Biochemist: The target is a multi-ubiquitin domain-containing protein from Micrococcales, possibly just one domain of it.

Target sequence: MSAEASKKPDNPSTYEIVVNGQLKEVPAATVTYASVGAIAFPEHAGNGDITFVITYRKAHEPKEGSLTEGGTVEVKHRGTVFNVTFTRRS

Starting nanobody: EVQLQASGGGLVQAGGSLRLSCAASRSISAFWFMGWYRQAPGKQRELVASIIFKDNTYYPDSVKGRFAISRDNAENTVYLQMNSLKPEDTAVYYCNTRDNFNKQFWGQGTQVTVSS

Predicted complex (target, then binder):
């Protein structure tokens, strides 16, 4: 068993992911296209003129691929990596 | 089903402050996104503050340094502190949250009017 419920380990109910090279914490293993896009480009959260282009690696099955609209990724407690870009309509 | 109640708007002189509140009908700890948008007449709705998950805050340049978003999980409430208000901040302000299924919930708007 873990020794205590303090901050000694990372909270097991949170997950550490890397988005565009930056460490981020999420509260659940399942992340969505919208949430990952918003993490990477918060100024574009909910912007219908923006389409995110998201790839990932070191996830759970499937271990790597593209995250598209309506899709989800199951992330590991640590080590899952996302690369996010976007396209814009004027 | 989540209901959001936005309040705290009103008329204030330029240079003044207001604090908006957005009370949720259930726990806000389950939302990955909490944010404030505003819409002035003839303009598109724009995001003015957000918290993503635990501590990832965002502000556009137009309000950065003047607005501060915060949350109180015990009261199930999200706040927007607005300082150094300008007439161009005049708008209807809306709170928005998104759950783990990316379902969005919107509060009713609260009018903020900044006079010179």
């Amino acid at each position: 068993m873990s020794a205590e419920a303090s901050k000694k380990p990372d909270n097991p109910s949170t997950y550490e992911i890397v988005v565009n090279g930056q460490l981020k914490e999420v509260p659940a293993a399942t992340v969505t296209y919208a949430s990952v896009g918003a993490i990477a480009f918060p100024e574009h959260a909910g912007n219908g003129d923006i389409t995110f282009v998201i790839t990932y690696r070191k996830a759970h099955e499937p271990k790597e691929g593209s995250l598209t609209e309506g899709g989800t990724v199951e992330v590991k407690h640590r080590g899952t990596v996302f690369n996010v870009t976007f396209t814009r309509r004027s | 089903e989540v209901q959001l109640q936005a309040s705290g708007g009103g008329l204030v002189q330029a240079g003044g402050s207001l604090r908006l509140s957005c009370a949720a009908s259930r726990s806000i700890s389950a939302f990955w996104f909490m944010g404030w948008y505003r819409q002035a007449p003839g303009k598109q709705r724009e995001l003015v503050a957000s918290i993503i998950f635990k501590d990832n805050t965002y502000y556009p340049d137009s309000v950065k340094g003047r607005f501060a978003i915060s949350r109180d999980n015990a009261e199930n409430t999200v706040y927007l502190q607005m300082n150094s208000l300008k007439p161009e901040d005049t708008a209807v302000y809306y709170c928005n949250t998104r759950d783990n299924f990316n379902k969005q919930f919107w509060g009713q708007g609260t009018q903020v009017t900044v006079s010179s």

Structural biologist: Every structure and outcome here is computed, and none has been checked by experiment.

Biochemist: Numbering sequentially along each chain, the first candidate is W32K/I52M/K54Y/R98W, spanning all three binder CDRs. What do the old residues touch?

Structural biologist: The starting nanobody has no reliable placement, so I cannot say. The candidate ranks worse and is just as hard to place.

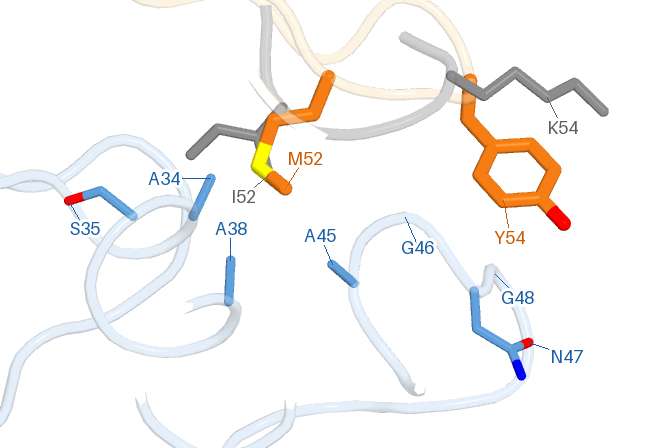
I52M/K54Y near target Ala34, Ser35 and Ala38, with the old binder overlaid on the new pose, old side chains gray, new ones orange and target residues blue. The close-ups each come from a single predicted structure, whose polar contacts are dashed; the description keeps to bonds found in a majority of the models.

Biochemist: What about F33L/I52T/F53L/Y58K, in CDR1 and CDR2?

Structural biologist: It is expected to hurt. It removes three aromatic rings, but with neither version convincingly docked, contacts offer no explanation.

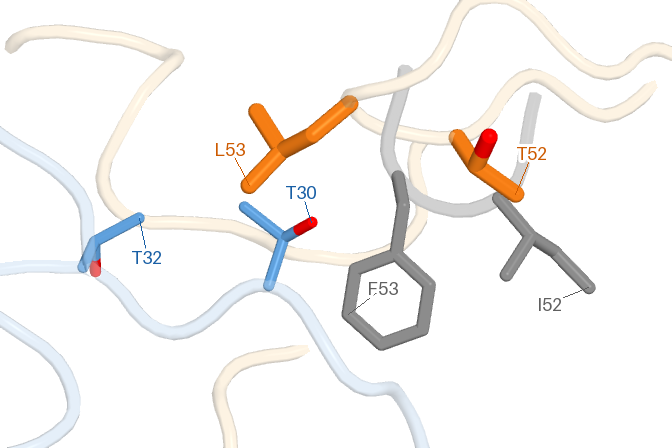
F53L/I52T near target Thr30 and Thr32, with the old binder overlaid on the new pose.

Biochemist: And F33Y/N56A/Y58L/N100L, across the three loops?

Structural biologist: That ranks worse too, again without a trustworthy pose. The starting design remains the parent sequence.

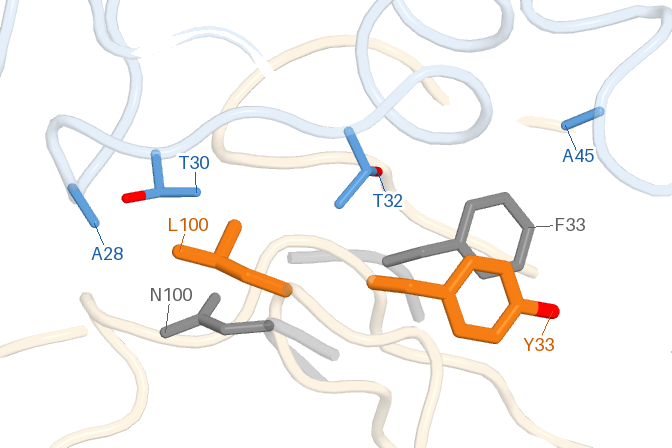
N100L/F33Y near target Ala28, Thr30, Thr32 and Ala45.

Biochemist: N102D turns a CDR3 amide into a carboxylate. How does it fare?

Structural biologist: The modelled interface improves, and a credible pose appears. Binder Asp102 sits against target Thr32 and Ala34, hydrogen bonding to Thr32 and the Ala34 backbone. A carboxylate is a strong acceptor, which plausibly suits this spot where a strand leads into a helix. This becomes the parent sequence.

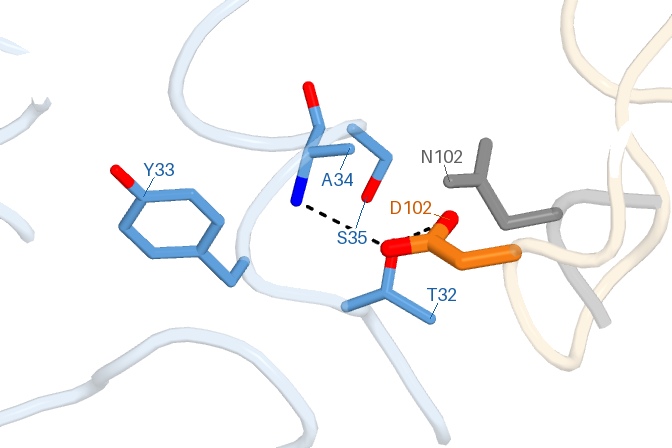
N102D with target Thr32, Tyr33, Ala34 and Ser35.

Biochemist: N100D is the same swap nearby, where binder Asn100 only grazes target Thr32.

Structural biologist: The ranking is essentially unchanged, so we keep Asn100. Aspartate grazes the same threonine, apparently finding no partner for its charge.

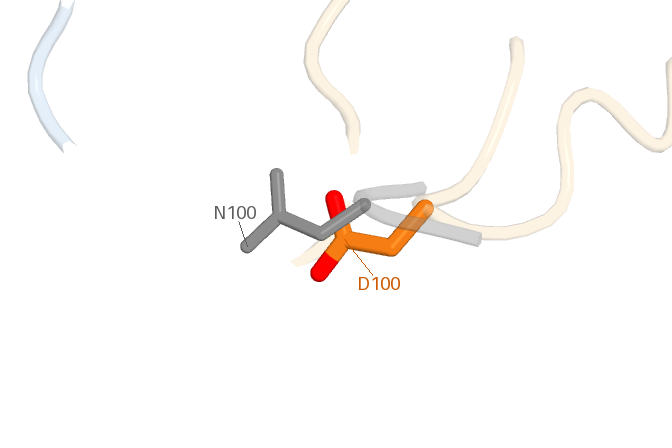
N100D, with no target residue close enough to be drawn.

Biochemist: Next is F33N/F53A/Y58D/R98F. Binder Phe33 rests on target Ala45, Phe53 on Val26, Pro27 and Ile39, and Tyr58 on Pro42 and Glu43, while Arg98 brushes Gly46.

Structural biologist: The modelled interface deteriorates sharply, and the pose becomes uncertain. Losing three contacting rings probably strips away much of the packing, though no one swap can be blamed.

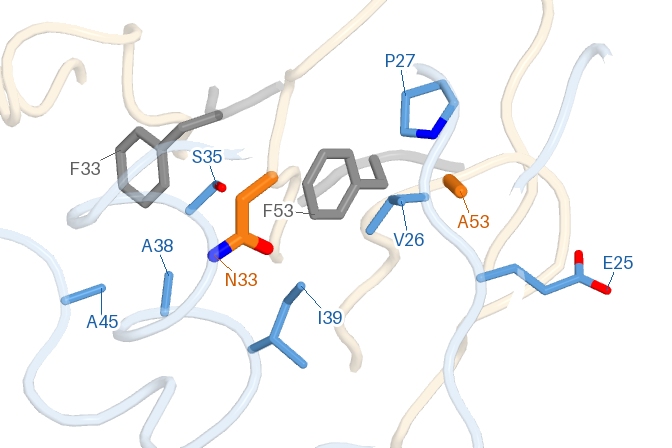
F53A/F33N with target Val26, Pro27, Ile39 and Ala45.

Biochemist: Then I28L/S29R/K54P/N56T. In the binder, Ile28, Ser29 and Asn56 make no consistent contact, and Lys54 forms a salt bridge with target Glu25.

Structural biologist: This ranks far better and becomes the parent sequence. Leu28 still has no stable partner, Arg29 skims target Ser13, Thr14 and Pro27, and Thr56 skims Pro42. Pro54 lies against Glu25, while binder Phe53 trades target Ile39 for Thr14 and Glu25. Proline may stiffen CDR2 and reseat that ring, but the four swaps share the credit. The salt bridge is evidently dispensable here.

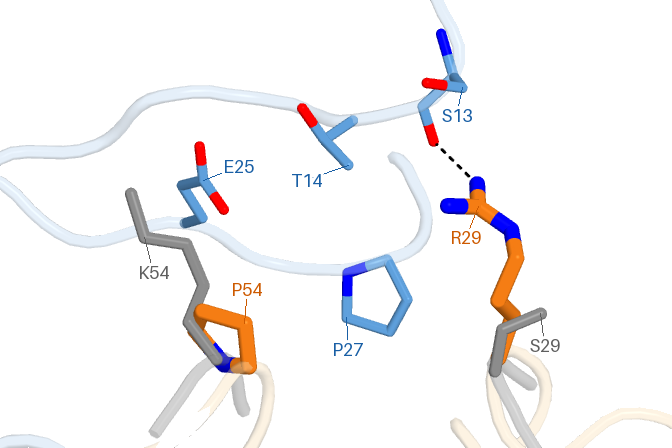
S29R/K54P with target Ser13, Thr14, Glu25 and Pro27, with the old binder overlaid on the new pose.

Biochemist: R29S/Y58R changes that lightly touching arginine and the binder tyrosine lying on target Pro42 and Glu43.

Structural biologist: The pair is expected to hurt badly. Ser29 retains only a glancing contact with target Pro27. Arg58 keeps Pro42 but loses Glu43, despite their opposite charges. A flat ring may cover this helical patch better, although the change at 29 could also contribute.

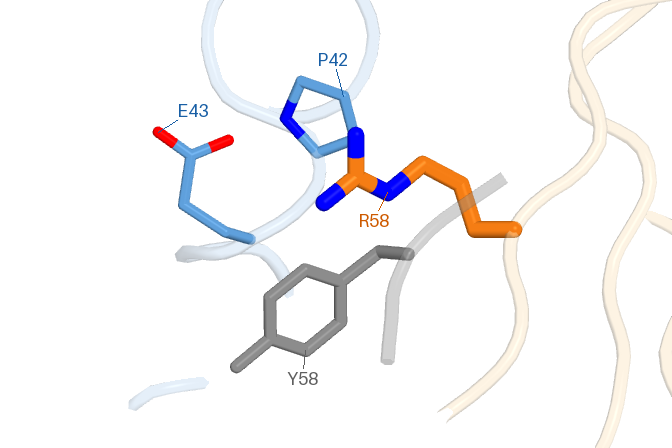
Y58R with target Pro42 and Glu43.

Biochemist: How about F31E/W32G/F53R/F101I? Binder Trp32 covers target Ala34, Ser35 and Ala38, and Phe53 covers Thr14, Glu25, Val26 and Pro27. Phe31 just reaches Pro27, and Phe101 just reaches Thr30 and Thr32.

Structural biologist: It ranks far worse, with no dependable pose left. Glycine cannot fill the space of an indole, and arginine is a poor substitute on largely nonpolar surface. Those are likely causes, but neither is isolated.

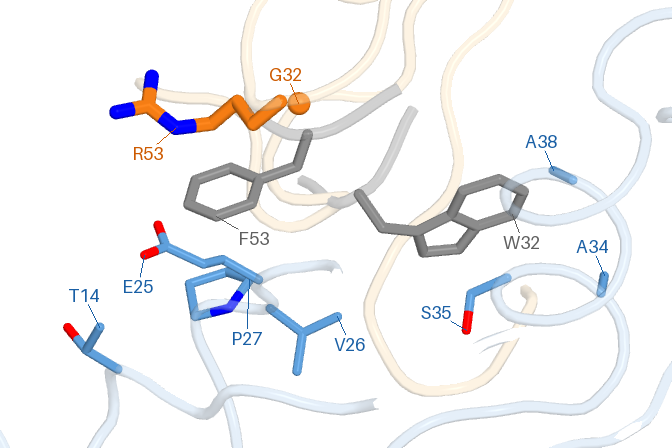
F53R/W32G with target Thr14, Val26, Pro27, Ala34 and Ala38.

Biochemist: F53Y/P54R adds a hydroxyl to that same Phe53 and replaces the proline beside target Glu25.

Structural biologist: The modelled interface deteriorates greatly, and the binder shifts. Tyr53 contacts target Val26, Pro27 and Ile39 and hydrogen bonds to Ser35, but leaves Thr14 and Glu25. Arg54 finds no lasting partner. Binder Asp102 regains its packing and backbone hydrogen bond with target Ala34, which the parent sequence now lacks. Extra hydrogen bonds seemingly cannot make up for the displaced CDR2.

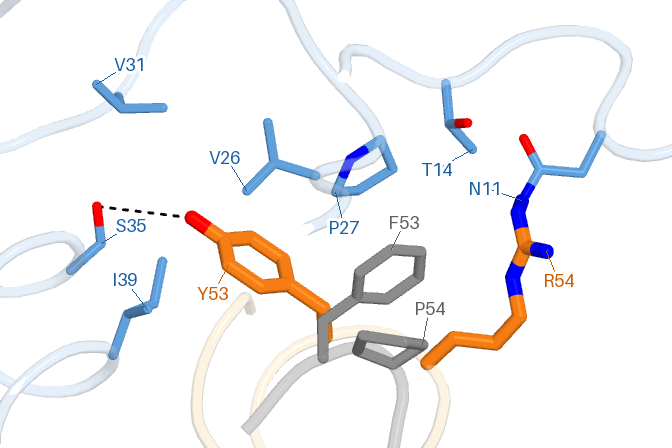
F53Y/P54R with target Thr14, Val26, Pro27, Ser35 and Ile39.

Biochemist: I52F alone, then. Binder Ile52 in CDR2 nestles against target Ala38, Ile39 and Pro42.

Structural biologist: That single swap ranks far worse. Phe52 keeps Ala38 and Pro42 but loses Ile39, even as binder Asp102 recovers its contacts with target Ala34. The ring is probably the wrong size and shape to sit closely against the helix.

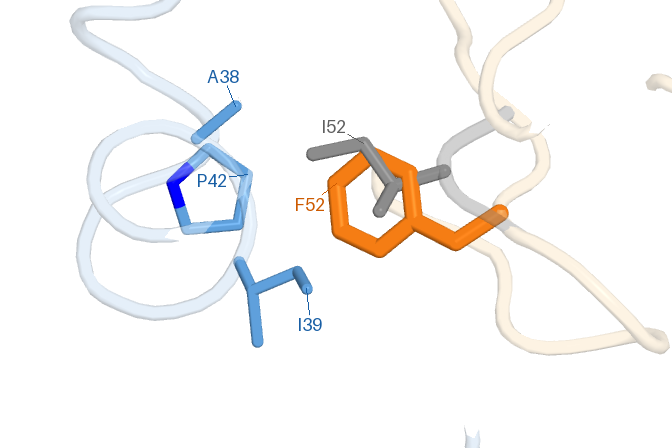
I52F with target Ala38, Ile39 and Pro42.

Biochemist: I52V/F53V/N100I/D102M shrinks both of those CDR2 residues. It also replaces binder Asn100, now against target Ala28, and Asp102, hydrogen bonded to Thr32.

Structural biologist: The combination is expected to hurt a great deal, and the binder can no longer be placed reliably. Valines offer less packing surface and methionine is a poor acceptor, so several supports may fail together.

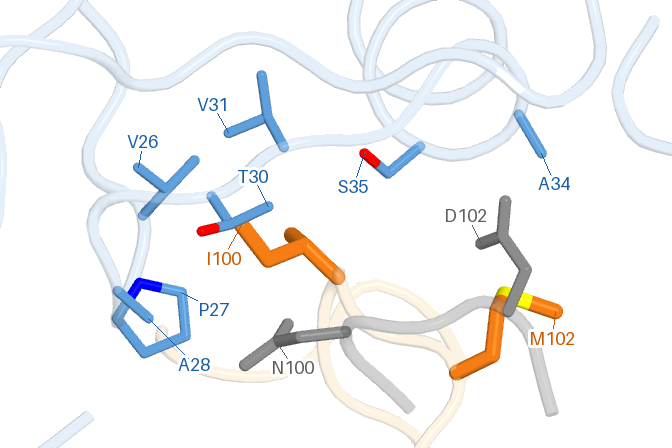
N100I/D102M with target Ala28, Thr30, Ala34 and Ser35.

Biochemist: What of R98K/F101L in CDR3? Binder Arg98 brushes target Gly46, and Phe101 has only slight contact with Thr30 and Thr32.

Structural biologist: It is expected to help, and both swaps join the parent sequence. Lys98 has no persistent contact, while Leu101 settles onto target Thr30. Leucine may fit that threonine's methyl group more snugly than a ring, though I cannot separate its effect from the lysine's.

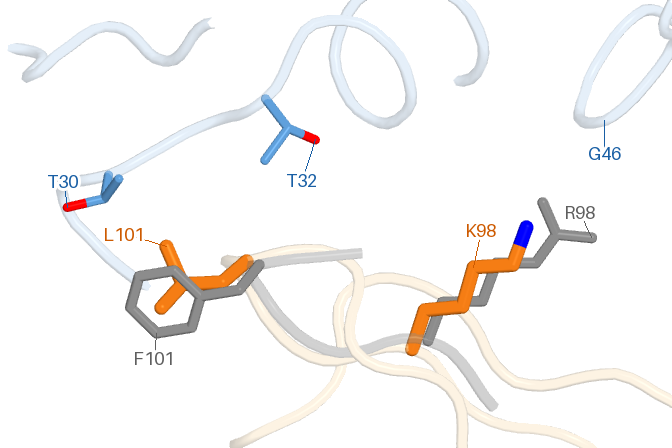
F101L/R98K with target Thr30, Thr32 and Gly46.

Biochemist: F53L makes the same ring-to-leucine swap in CDR2, where Phe53 spans target Thr14, Glu25, Val26 and Pro27.

Structural biologist: Here the modelled interface deteriorates severely. Leu53 holds on to Glu25 alone. With nothing else swapped, this suggests that the breadth of the ring matters, and that being hydrophobic is not enough.

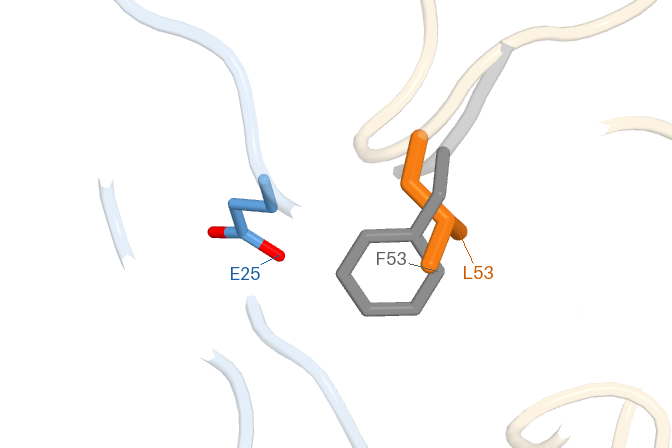
F53L with target Glu25, with the old binder overlaid on the new pose.

Biochemist: Now R29F/I52V/K98R/N100T. Binder Arg29 skims target Ser13, Thr14 and Pro27, Ile52 meets Ala38, Ile39 and Pro42, Lys98 has no regular partner, and Asn100 lies on Ala28.

Structural biologist: It ranks worse. Phe29 moves to target Asn11 and Pro12, Val52 retains only Ile39, Arg98 brushes Gly46 again, and Thr100 stays on Ala28. Binder Trp32 also loses a contact it has in the parent sequence, with target Pro27. Thinner packing around positions 32 and 52 is a plausible cause among several.

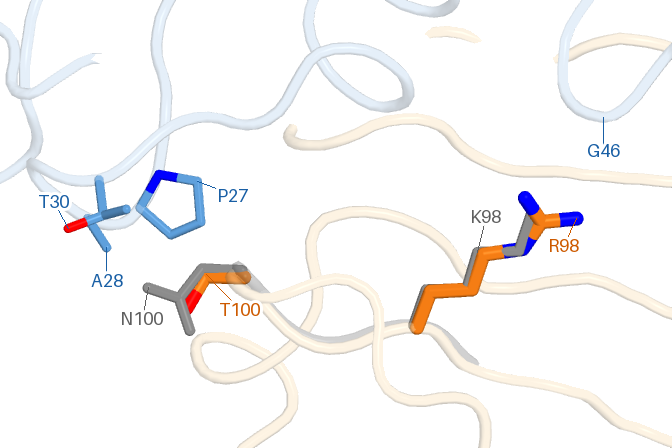
N100T/K98R with target Pro27, Ala28, Thr30 and Gly46.

Biochemist: W32H/D102L replaces the binder tryptophan covering target Pro27, Ala34, Ser35 and Ala38, along with the aspartate bonded to Thr32.

Structural biologist: The candidate ranks far worse and has no convincing pose. Histidine is smaller and more polar than tryptophan, and leucine's side chain cannot hydrogen bond. Either loss might be responsible, or both.

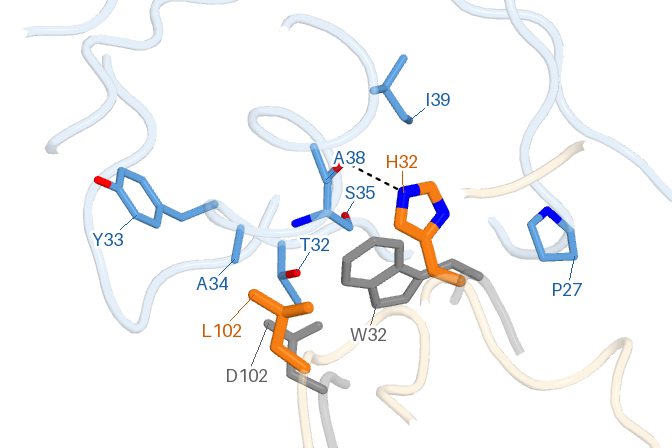
W32H/D102L with target Pro27, Thr32, Ala34, Ser35 and Ala38.

Biochemist: And N100S, shortening the binder residue on target Ala28?

Structural biologist: The modelled interface is about as good as before, so the parent sequence stands. Ser100 lightly touches target Ala28, Thr30 and Thr32. Together with the aspartate result, this suggests a position tolerant of small polar residues.

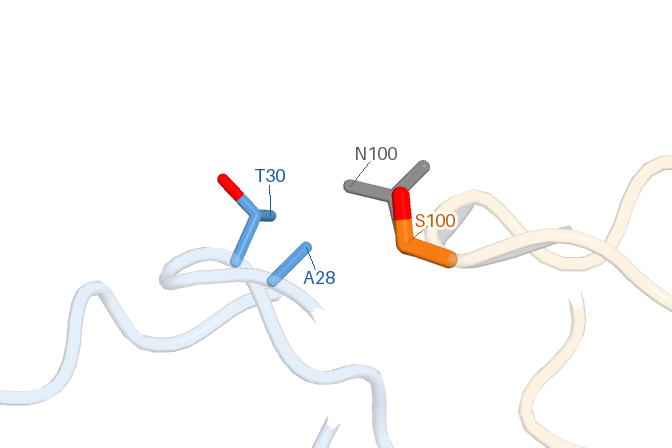
N100S with target Ala28 and Thr30.

Biochemist: Which design comes out best overall?

Structural biologist: The one carrying I28L/S29R/K54P/N56T/R98K/F101L/N102D. It ranks far better than the start, and its interface is predicted with confidence.

Its sequence: EVQLQASGGGLVQAGGSLRLSCAASRSLRAFWFMGWYRQAPGKQRELVASIIFPDTTYYPDSVKGRFAISRDNAENTVYLQMNSLKPEDTAVYYCNTKDNLDKQFWGQGTQVTVSS

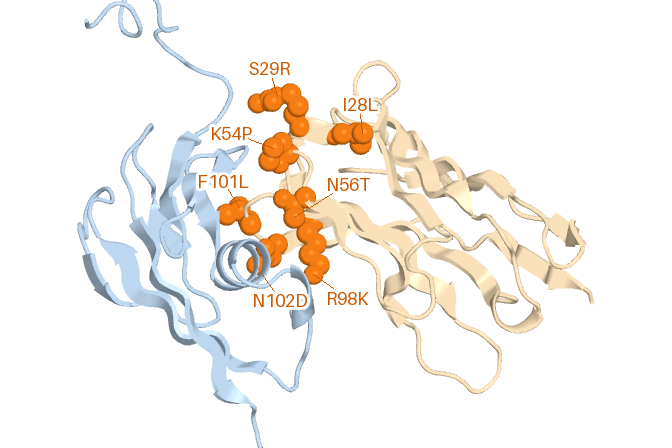
The whole final complex, with the target pale blue, the binder pale orange and side chains that differ from the start as orange spheres.

Biochemist: So what does this target want from a binder?

Structural biologist: The predictions favor close packing across its strand and helix surface. Binder position 53 wants a broad ring, phenylalanine here, over target Thr14, Glu25, Val26 and Pro27. Position 52 wants isoleucine's branched shape against Ala38, Ile39 and Pro42. Position 102 favors aspartate over asparagine, accepting a hydrogen bond from target Thr32.

Other preferences rest on combined swaps and are less certain. They are binder Trp32 over target Pro27, Ala34, Ser35 and Ala38, Tyr58 on Pro42 and Glu43, Pro54 beside Glu25, and Leu101 on Thr30. Binder position 100, near target Ala28, accepts small polar side chains.

The predictions argue against shrinking the aromatics at 32, 53 and 58, putting a ring at 52, or making 102 hydrophobic. Nor do they favor adding arginine simply because a target glutamate is near, since neither Arg54 nor Arg58 forms a salt bridge in the models.